Designing a minibinder against the UPF0102 protein A2Y22_02445

The target is A2Y22_02445, a UPF0102 family protein from Eubacteriales, or possibly one domain of it.

Target sequence: MNKRKIGGEAEEVAAKYLESKGYKIVEKNYNCSFGEIDIIARKDGFFIFIEVKYRRDLSYGYPVEAVTYSKQKVIRKVATLYIKHKNLIFEKNFRFDVVGILGELEFPTISLIENAF

The binder is a 64-residue miniprotein, starting from: DMVIIINVKGMSPEQIKANVAFVMEILFGSSSEKFLKYFKLNKDGELVITADKLKKLKKEIKKQ

This is the structural model for those sequences.
């Protein structure tokens, strides 16, 4: 199965889950020369940047990339550029969340980590 | 503060353990079901962790 197609499907699953939790999706797949942000949303007065992590295999020993400090720095940089580009400097509350999706996308299990970094 | 929410409604015990391990791997690079003990099940079918328990969890991970 094509990894990009699976990644897009996982992000759609995450977006629907987030909407069910009261998130209002602002944008998906924001890209710039420094990196990308999977989902951008609003909830409870926060402007939220969201990383989606997906693994199909239920084996808890199967590797998945952690959101390392290096990855966090990239996401923060891209978010800062997004904020400047969209004139959001007056927003007071920004947050970084992670959505974890495990299993088959037709019946996934979903975890939400608010303020992950 | 970080908040971790794992929806376990309708899951088998094996699926629950796998999800906890997955979340630990995402956050800390340390895949283990032993961290399940730090979580409590709420009335909405979600595993959640208190701020105090999360601090203890992070301290335990650093010992590894």
């Amino acid at each position: 199965m094509n990894k990009r197609k699976i990644g897009g499907e996982a992000e759609e699953v995450a977006a629907k889950y987030l909407e069910s939790k009261g998130y209002k999706i602002v944008e998906k797949n924001y890209n710039c020369s420094f990196g990308e942000i999977d989902i951008i949303a609003r909830k409870d007065g926060f402007f939220i940047f969201i990383e989606v992590k997906y693994r199909r295999d239920l084996s808890y020993g199967y590797p998945v990339e952690a959101v390392t400090y290096s990855k966090q720095k990239v996401i923060r940089k891209v978010a800062t550029l997004y904020i400047k580009h969209k004139n959001l400097i007056f927003e007071k509350n920004f947050r970084f969340d992670v959505v974890g999706i495990l299993g088959e996308l037709e019946f996934p299990t979903i975890s939400l980590i608010e303020n992950a970094f | 503060d970080m908040v971790i929410i794992i929806n376990v409604k309708g899951m088998s015990p094996e699926q629950i353990k796998a999800n906890v391990a997955f979340v630990m791997e995402i956050l800390f690079g340390s895949s283990s079901e032993k961290f399940l003990k730090y979580f409590k099940l709420n009335k909405d079918g979600e595993l959640v962790i208190t701020a105090d328990k999360l601090k203890k969890l992070k301290k335990e991970i650093k010992k590894q």

The site on the target comprises a strand running from Thr109 to Glu114, neighbouring strands bearing Lys53 to Arg55 and Gly100 to Leu102, a loop containing Val64 and Val67, and the helical residues Tyr17 and Lys21. All structures and effects on binding described here are computed, not measured. Mutations are always in the binder, and each variant is made from and compared with the template, the best design so far.

1. What does Met2Trp + Ile26Met do? Met2 rests against the target's Ile113 and Ala116, while Ile26 touches target Lys53 and shares a backbone hydrogen bond with Val67. The modelled interaction gets weaker, and the template stays. The variant cannot be placed reliably on the target, so no contacts are available to explain why.

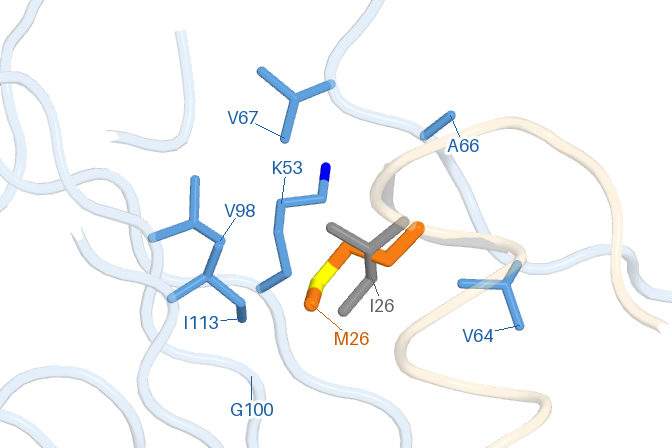
Ile26Met near target Lys53, Val67 and Ile113, with the old side chain gray, the new one orange and the target's residues blue. These views use one predicted model apiece and draw its polar contacts as dashes; a bond that most other predictions lack is treated as absent in the text.

2. How does Ile5Leu + Glu33Ser fare? Ile5, in the binder's first strand, pairs its backbone with target Leu112, and Glu33, in the second helix, touches target Tyr60. This pair weakens the modelled interaction and is dropped. The predicted arrangement is too uncertain to assign a cause.

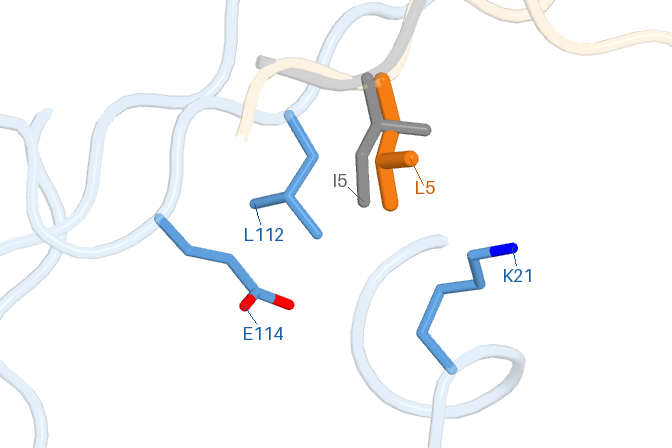
Ile5Leu beside target Lys21, Leu112 and Glu114.

3. What follows from Asn7Asp alone? Asn7, also in the first strand, makes a backbone hydrogen bond with target Ile110. The modelled interaction gets much stronger, and this variant becomes the template. Asp7 keeps that bond, and binder Val3 gains contact with target Glu114. The strand may sit better with a negative charge here, but the contacts hardly explain so large a gain.

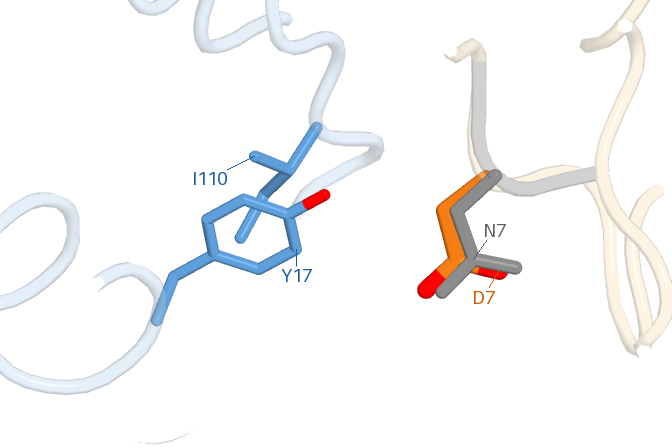
Asn7Asp with target Tyr17 and Ile110.

4. What happens with Val3Arg? Val3 touches target Glu114 and pairs with its backbone. The modelled interaction becomes much weaker, so valine stays. Although arginine could in principle form a salt bridge with that glutamate, no dependable complex emerges, and the reason is unclear.

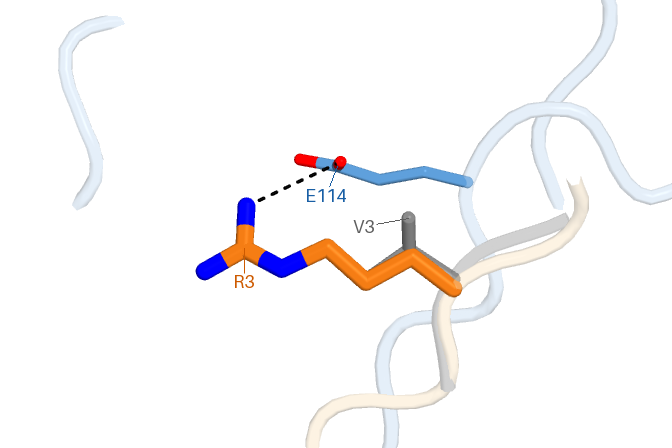
Val3Arg next to target Glu114.

5. What about Ala18Ile + Ile26Gln, both in the first helix? Ala18 grazes target Arg55, Leu58 and Leu102, and Ile26 meets target Lys53 and Val67. A much weaker modelled interaction results, and the pair is discarded. Ile18 has no lasting contact, Gln26 loses the Val67 bond, and binder Phe22 leaves target Lys53 and Ile101. Either added bulk at 18 or polarity at 26 could be unseating the helix.

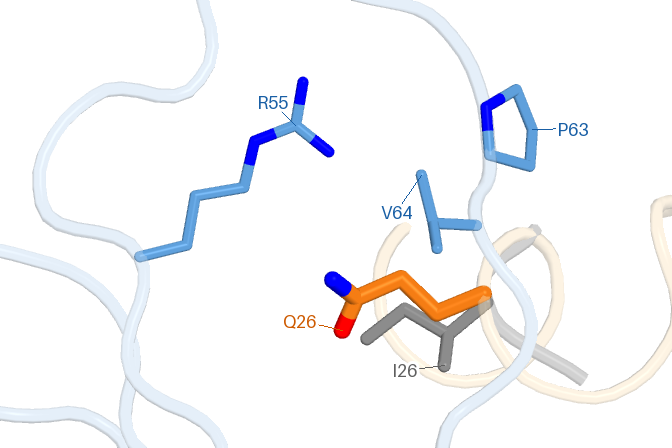
Ile26Gln near target Arg55, Pro63 and Val64, with the old binder laid onto the new pose.

6. Where does Met2Arg + Ala21Met lead? Met2 lies against target Ile113 and Ala116, and binder Ala21 against target Tyr60. The modelled interaction weakens, leaving the template in place. Arg2 hydrogen-bonds to the backbone of target Asn115 and Ala116 but leaves Ile113, Met21 finds no stable partner, and binder Asp7 loses its bond to target Ile110. Looser strand pairing may outweigh the new bonds.

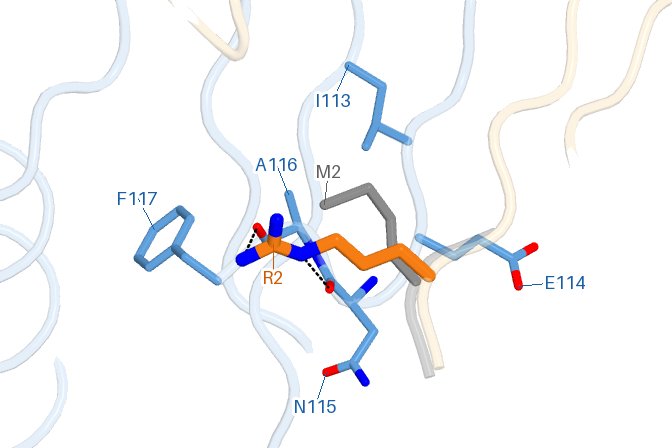
Met2Arg among target Ile113, Asn115 and Ala116.

7. What is the effect of Phe22Tyr? Phe22 projects from the first helix into a pocket formed by target Lys53 to Arg55, Val64 and Gly100 to Leu102. The modelled interaction is about the same, and phenylalanine is retained. Tyr22 hydrogen-bonds to the backbone of target Lys53 and Tyr54, but binder Ile6 and Val23 lose contact with target Ser111 and Ile113, respectively. Gains and losses seem to cancel.

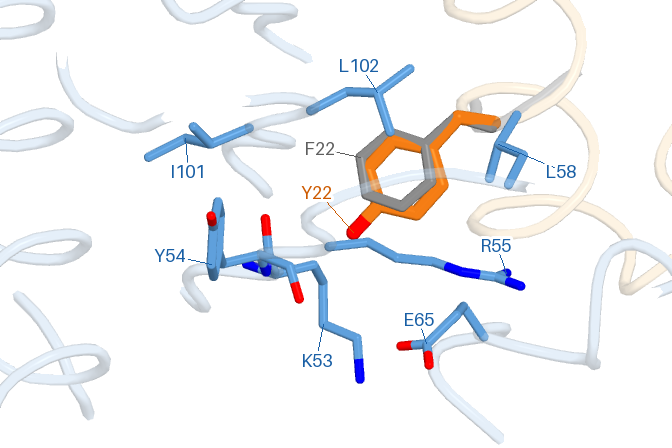
Phe22Tyr among target Lys53, Tyr54, Arg55, Ile101 and Leu102.

8. How does Met11Lys + Glu25Ala compare? Met11, in a loop, touches target Thr109. Glu25, in the first helix, forms a salt bridge with target Arg55, touches Pro63 and Val64, and hydrogen-bonds to the Val64 backbone. The modelled interaction gets stronger, and both mutations enter the template. Lys11 adds hydrogen bonds to the backbone of target Phe107 and Pro108, Ala25 keeps only the Val64 contact, and binder Phe22 reaches target Leu58. Lysine's reach to backbone carbonyls is a plausible cause, though the two mutations are not separated here.

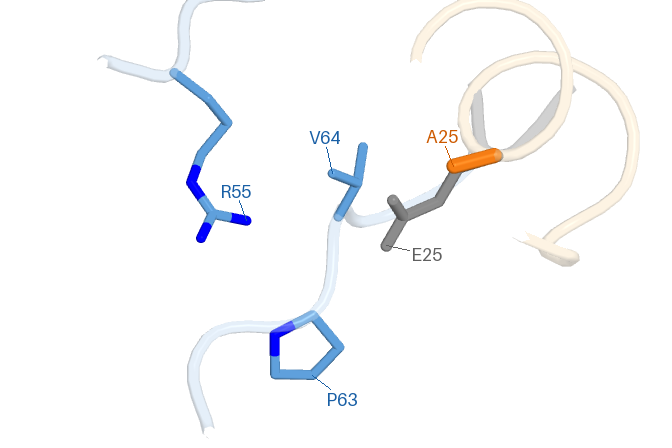
Glu25Ala facing target Arg55, Pro63 and Val64.

9. What comes of Asp1Asn + Asn19Ala? The terminal Asp1 skims target Glu114 and Asn115, and Asn19, in the first helix, touches target Thr109. The pair strengthens the modelled interaction and is carried forward. Both positions keep their contacts, while binder Lys11 trades its hydrogen bond to target Phe107 for packing against it. Removing a negative charge near target Glu114 may help, as may alanine's preference for helices.

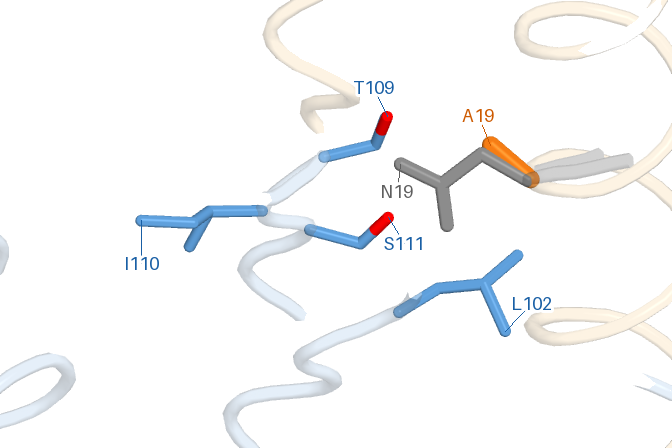
Asn19Ala near target Leu102, Thr109 and Ser111.

10. What changes with Ile6Val + Ala25Tyr? Ile6 contacts target Ser111, and Ala25 contacts target Val64. The modelled interaction gets weaker, and neither mutation is kept. Both new side chains only brush the target. Valine may be too short, or the tyrosine ring may fit poorly against the loop.

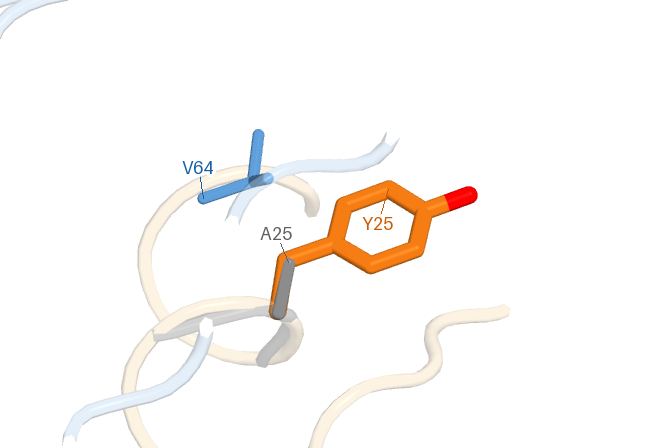
Ala25Tyr beside target Val64.

11. What does Ala25Leu do by itself? Ala25 sits against target Val64. The modelled interaction hardly changes, so alanine stays. Leu25 touches target Glu65 instead, apparently exchanging one contact for another of similar value.

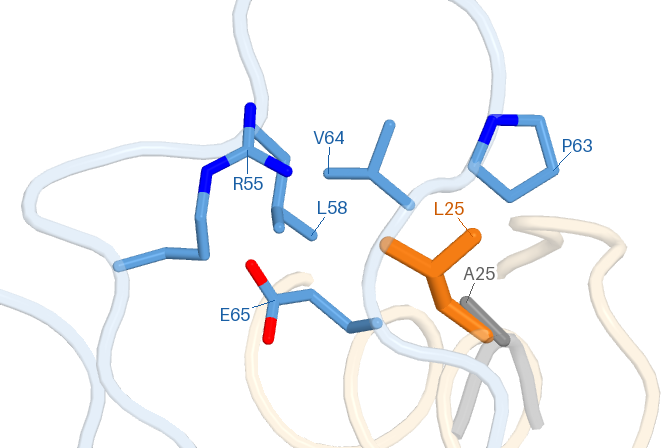
Ala25Leu near target Arg55, Val64 and Glu65.

12. How does Val3Trp + Ile26Ala turn out? Val3 touches and pairs with target Glu114, while Ile26 touches target Lys53 and bonds to Val67. The result is a weaker modelled interaction, and the template holds. Trp3 preserves valine's contacts, whereas Ala26 keeps the backbone bond but no longer reaches Lys53. That lost packing is the likelier cause, though it is not isolated.

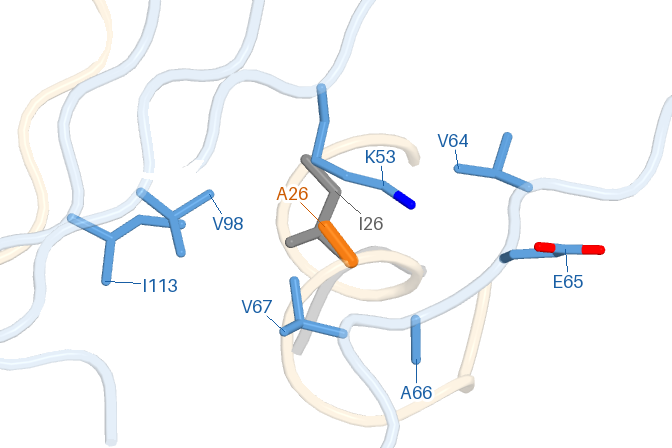
Ile26Ala near target Lys53, Val67, Val98 and Ile113.

13. What follows from Gly29Ala + Glu46Met? Gly29, in a loop, grazes target Ala66, and Glu46, in the third strand, forms a salt bridge with target Lys21. The modelled interaction stays roughly level, and the pair is not adopted. Ala29 remains marginal and Met46 loses the bridge, but binder Asp7 gains a hydrogen bond to target Tyr17, which may compensate.

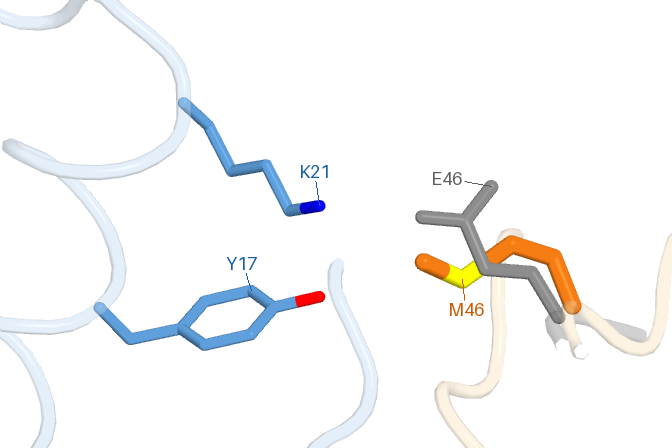
Glu46Met opposite target Tyr17 and Lys21.

14. What happens with Met2Phe + Ala25Glu? Met2 lies against target Ile113 and Ala116, and Ala25 against target Val64. The modelled interaction weakens, and the variant is set aside. Glu25 restores the salt bridge with target Arg55, but Phe2 loses both of methionine's partners, and binder Val3 loses its packing with target Glu114. The cost probably lies at this end of the strand.

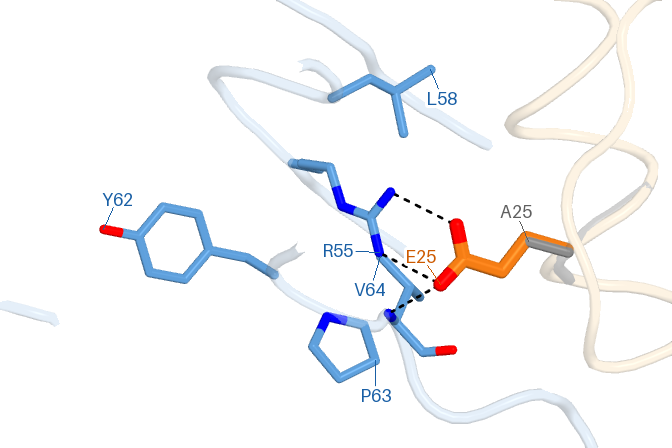
Ala25Glu with target Arg55, Pro63 and Val64.

15. What is the effect of Ile5His? Ile5 pairs its backbone with target Leu112. There is no appreciable change in the modelled interaction, and isoleucine remains. His5 keeps the pairing and adds a hydrogen bond to target Glu114, perhaps offset by binder Ile6 losing contact with target Ser111.

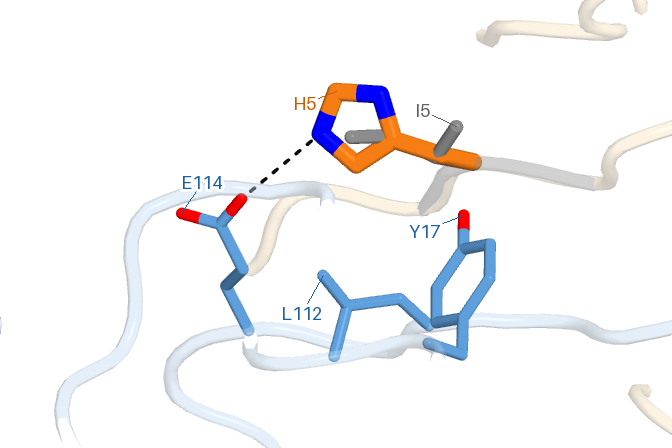
Ile5His near target Tyr17, Leu112 and Glu114.

16. What about Val3Lys + Ala25Glu? Val3 touches and pairs with target Glu114, and Ala25 touches target Val64. The modelled interaction is essentially unchanged, as is the template. Lys3 keeps valine's contacts, and Glu25 bonds to the Val64 backbone without bridging to target Arg55. Glutamate seems tolerable here, which points toward Lys11 for the gain in variant 8 and Phe2 for the loss in variant 14.

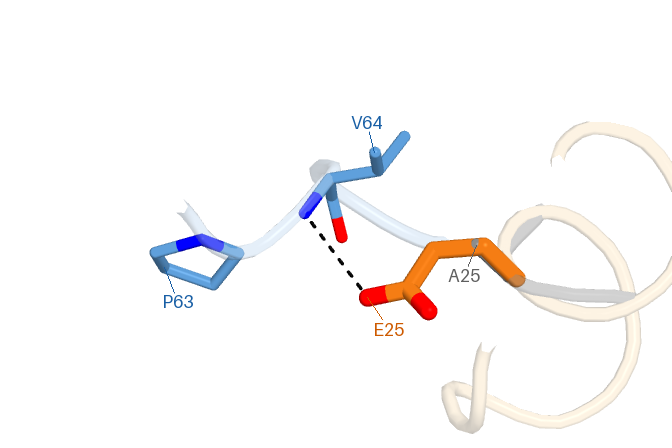
Ala25Glu beside target Pro63 and Val64.

17. How does Val3Lys + Leu36Ile fare? Val3 meets target Glu114 as before, while Leu36, in the second helix, has no regular contact with the target. The modelled interaction holds steady, and the template is kept. Lys3 again preserves the contacts, and Ile36 stays out of the interface. Positive charge alone is therefore unlikely to explain variant 4, although that used an earlier template.

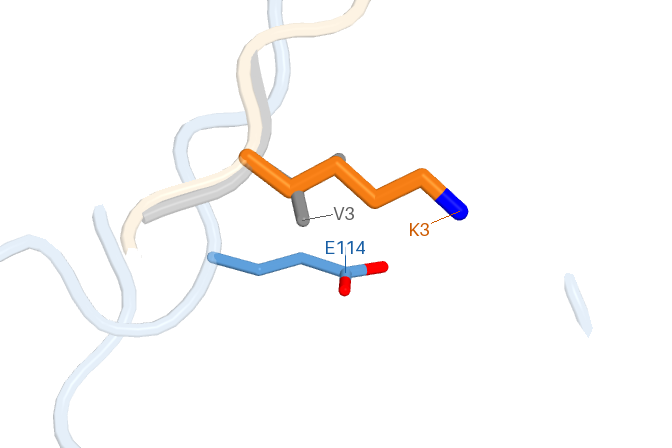
Val3Lys next to target Glu114.

18. What does Phe22Pro + Ala25Val do? Phe22 fills the pocket between target Lys53 and Leu102, and Ala25 touches target Val64. The modelled interaction gets much weaker, and the template stands. Pro22 reaches only target Leu58 and Leu102, Val25 makes just glancing contact, and binder Ala19 leaves target Thr109. Proline probably both empties the pocket and distorts the helix, though valine may contribute.

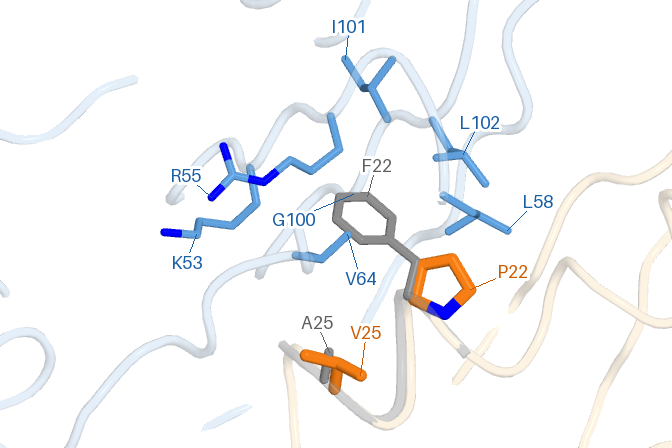
Phe22Pro + Ala25Val with target Lys53, Arg55, Val64 and Leu102.

The best design overall is variant 9, carrying Asp1Asn + Asn7Asp + Met11Lys + Asn19Ala + Glu25Ala. Its interface is confidently predicted, and its modelled interaction is much stronger than that of the starting design.

Final sequence: NMVIIIDVKGKSPEQIKAAVAFVMAILFGSSSEKFLKYFKLNKDGELVITADKLKKLKKEIKKQ

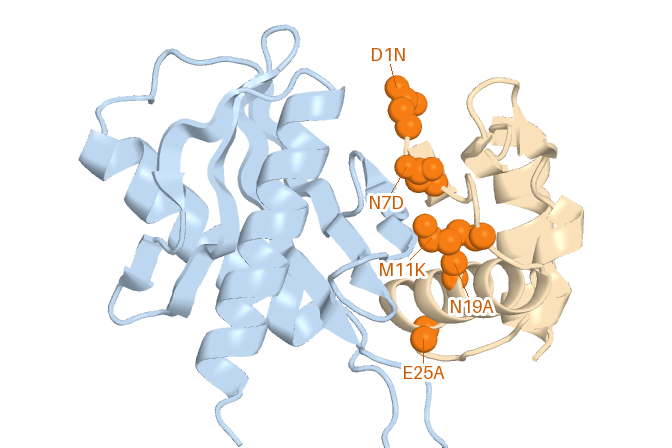
The final complex, with the target pale blue, the binder pale orange and side chains that differ from the start as orange spheres.

The predictions favor a binder that pairs a strand with the target and lays a helix beside it. Binder positions 3, 5 and 7 supply backbone bonds to target Glu114, Leu112 and Ile110, and aspartate at 7 gives the clearest single gain. In the helix, position 22 favors an aromatic ring, phenylalanine or tyrosine, in the pocket between target Lys53 and Leu102. Binder Met2 and Ile26 supply hydrophobic packing and appear worth keeping, since every variant replacing either is predicted to be weaker, though always alongside a second mutation.

Lysine at 11, reaching the target backbone around Pro108, is favored as part of a pair, as are asparagine at 1 and alanine at 19. Position 25 accepts alanine or leucine, and apparently glutamate. The salt bridges to target Arg55 and Lys21 seem dispensable, and extra hydrogen bonds bring no predicted gain from histidine at 5 or tyrosine at 22. The predictions argue against arginine at 3, proline at 22, and changes that loosen the strand pairing or lift the helix from its pocket.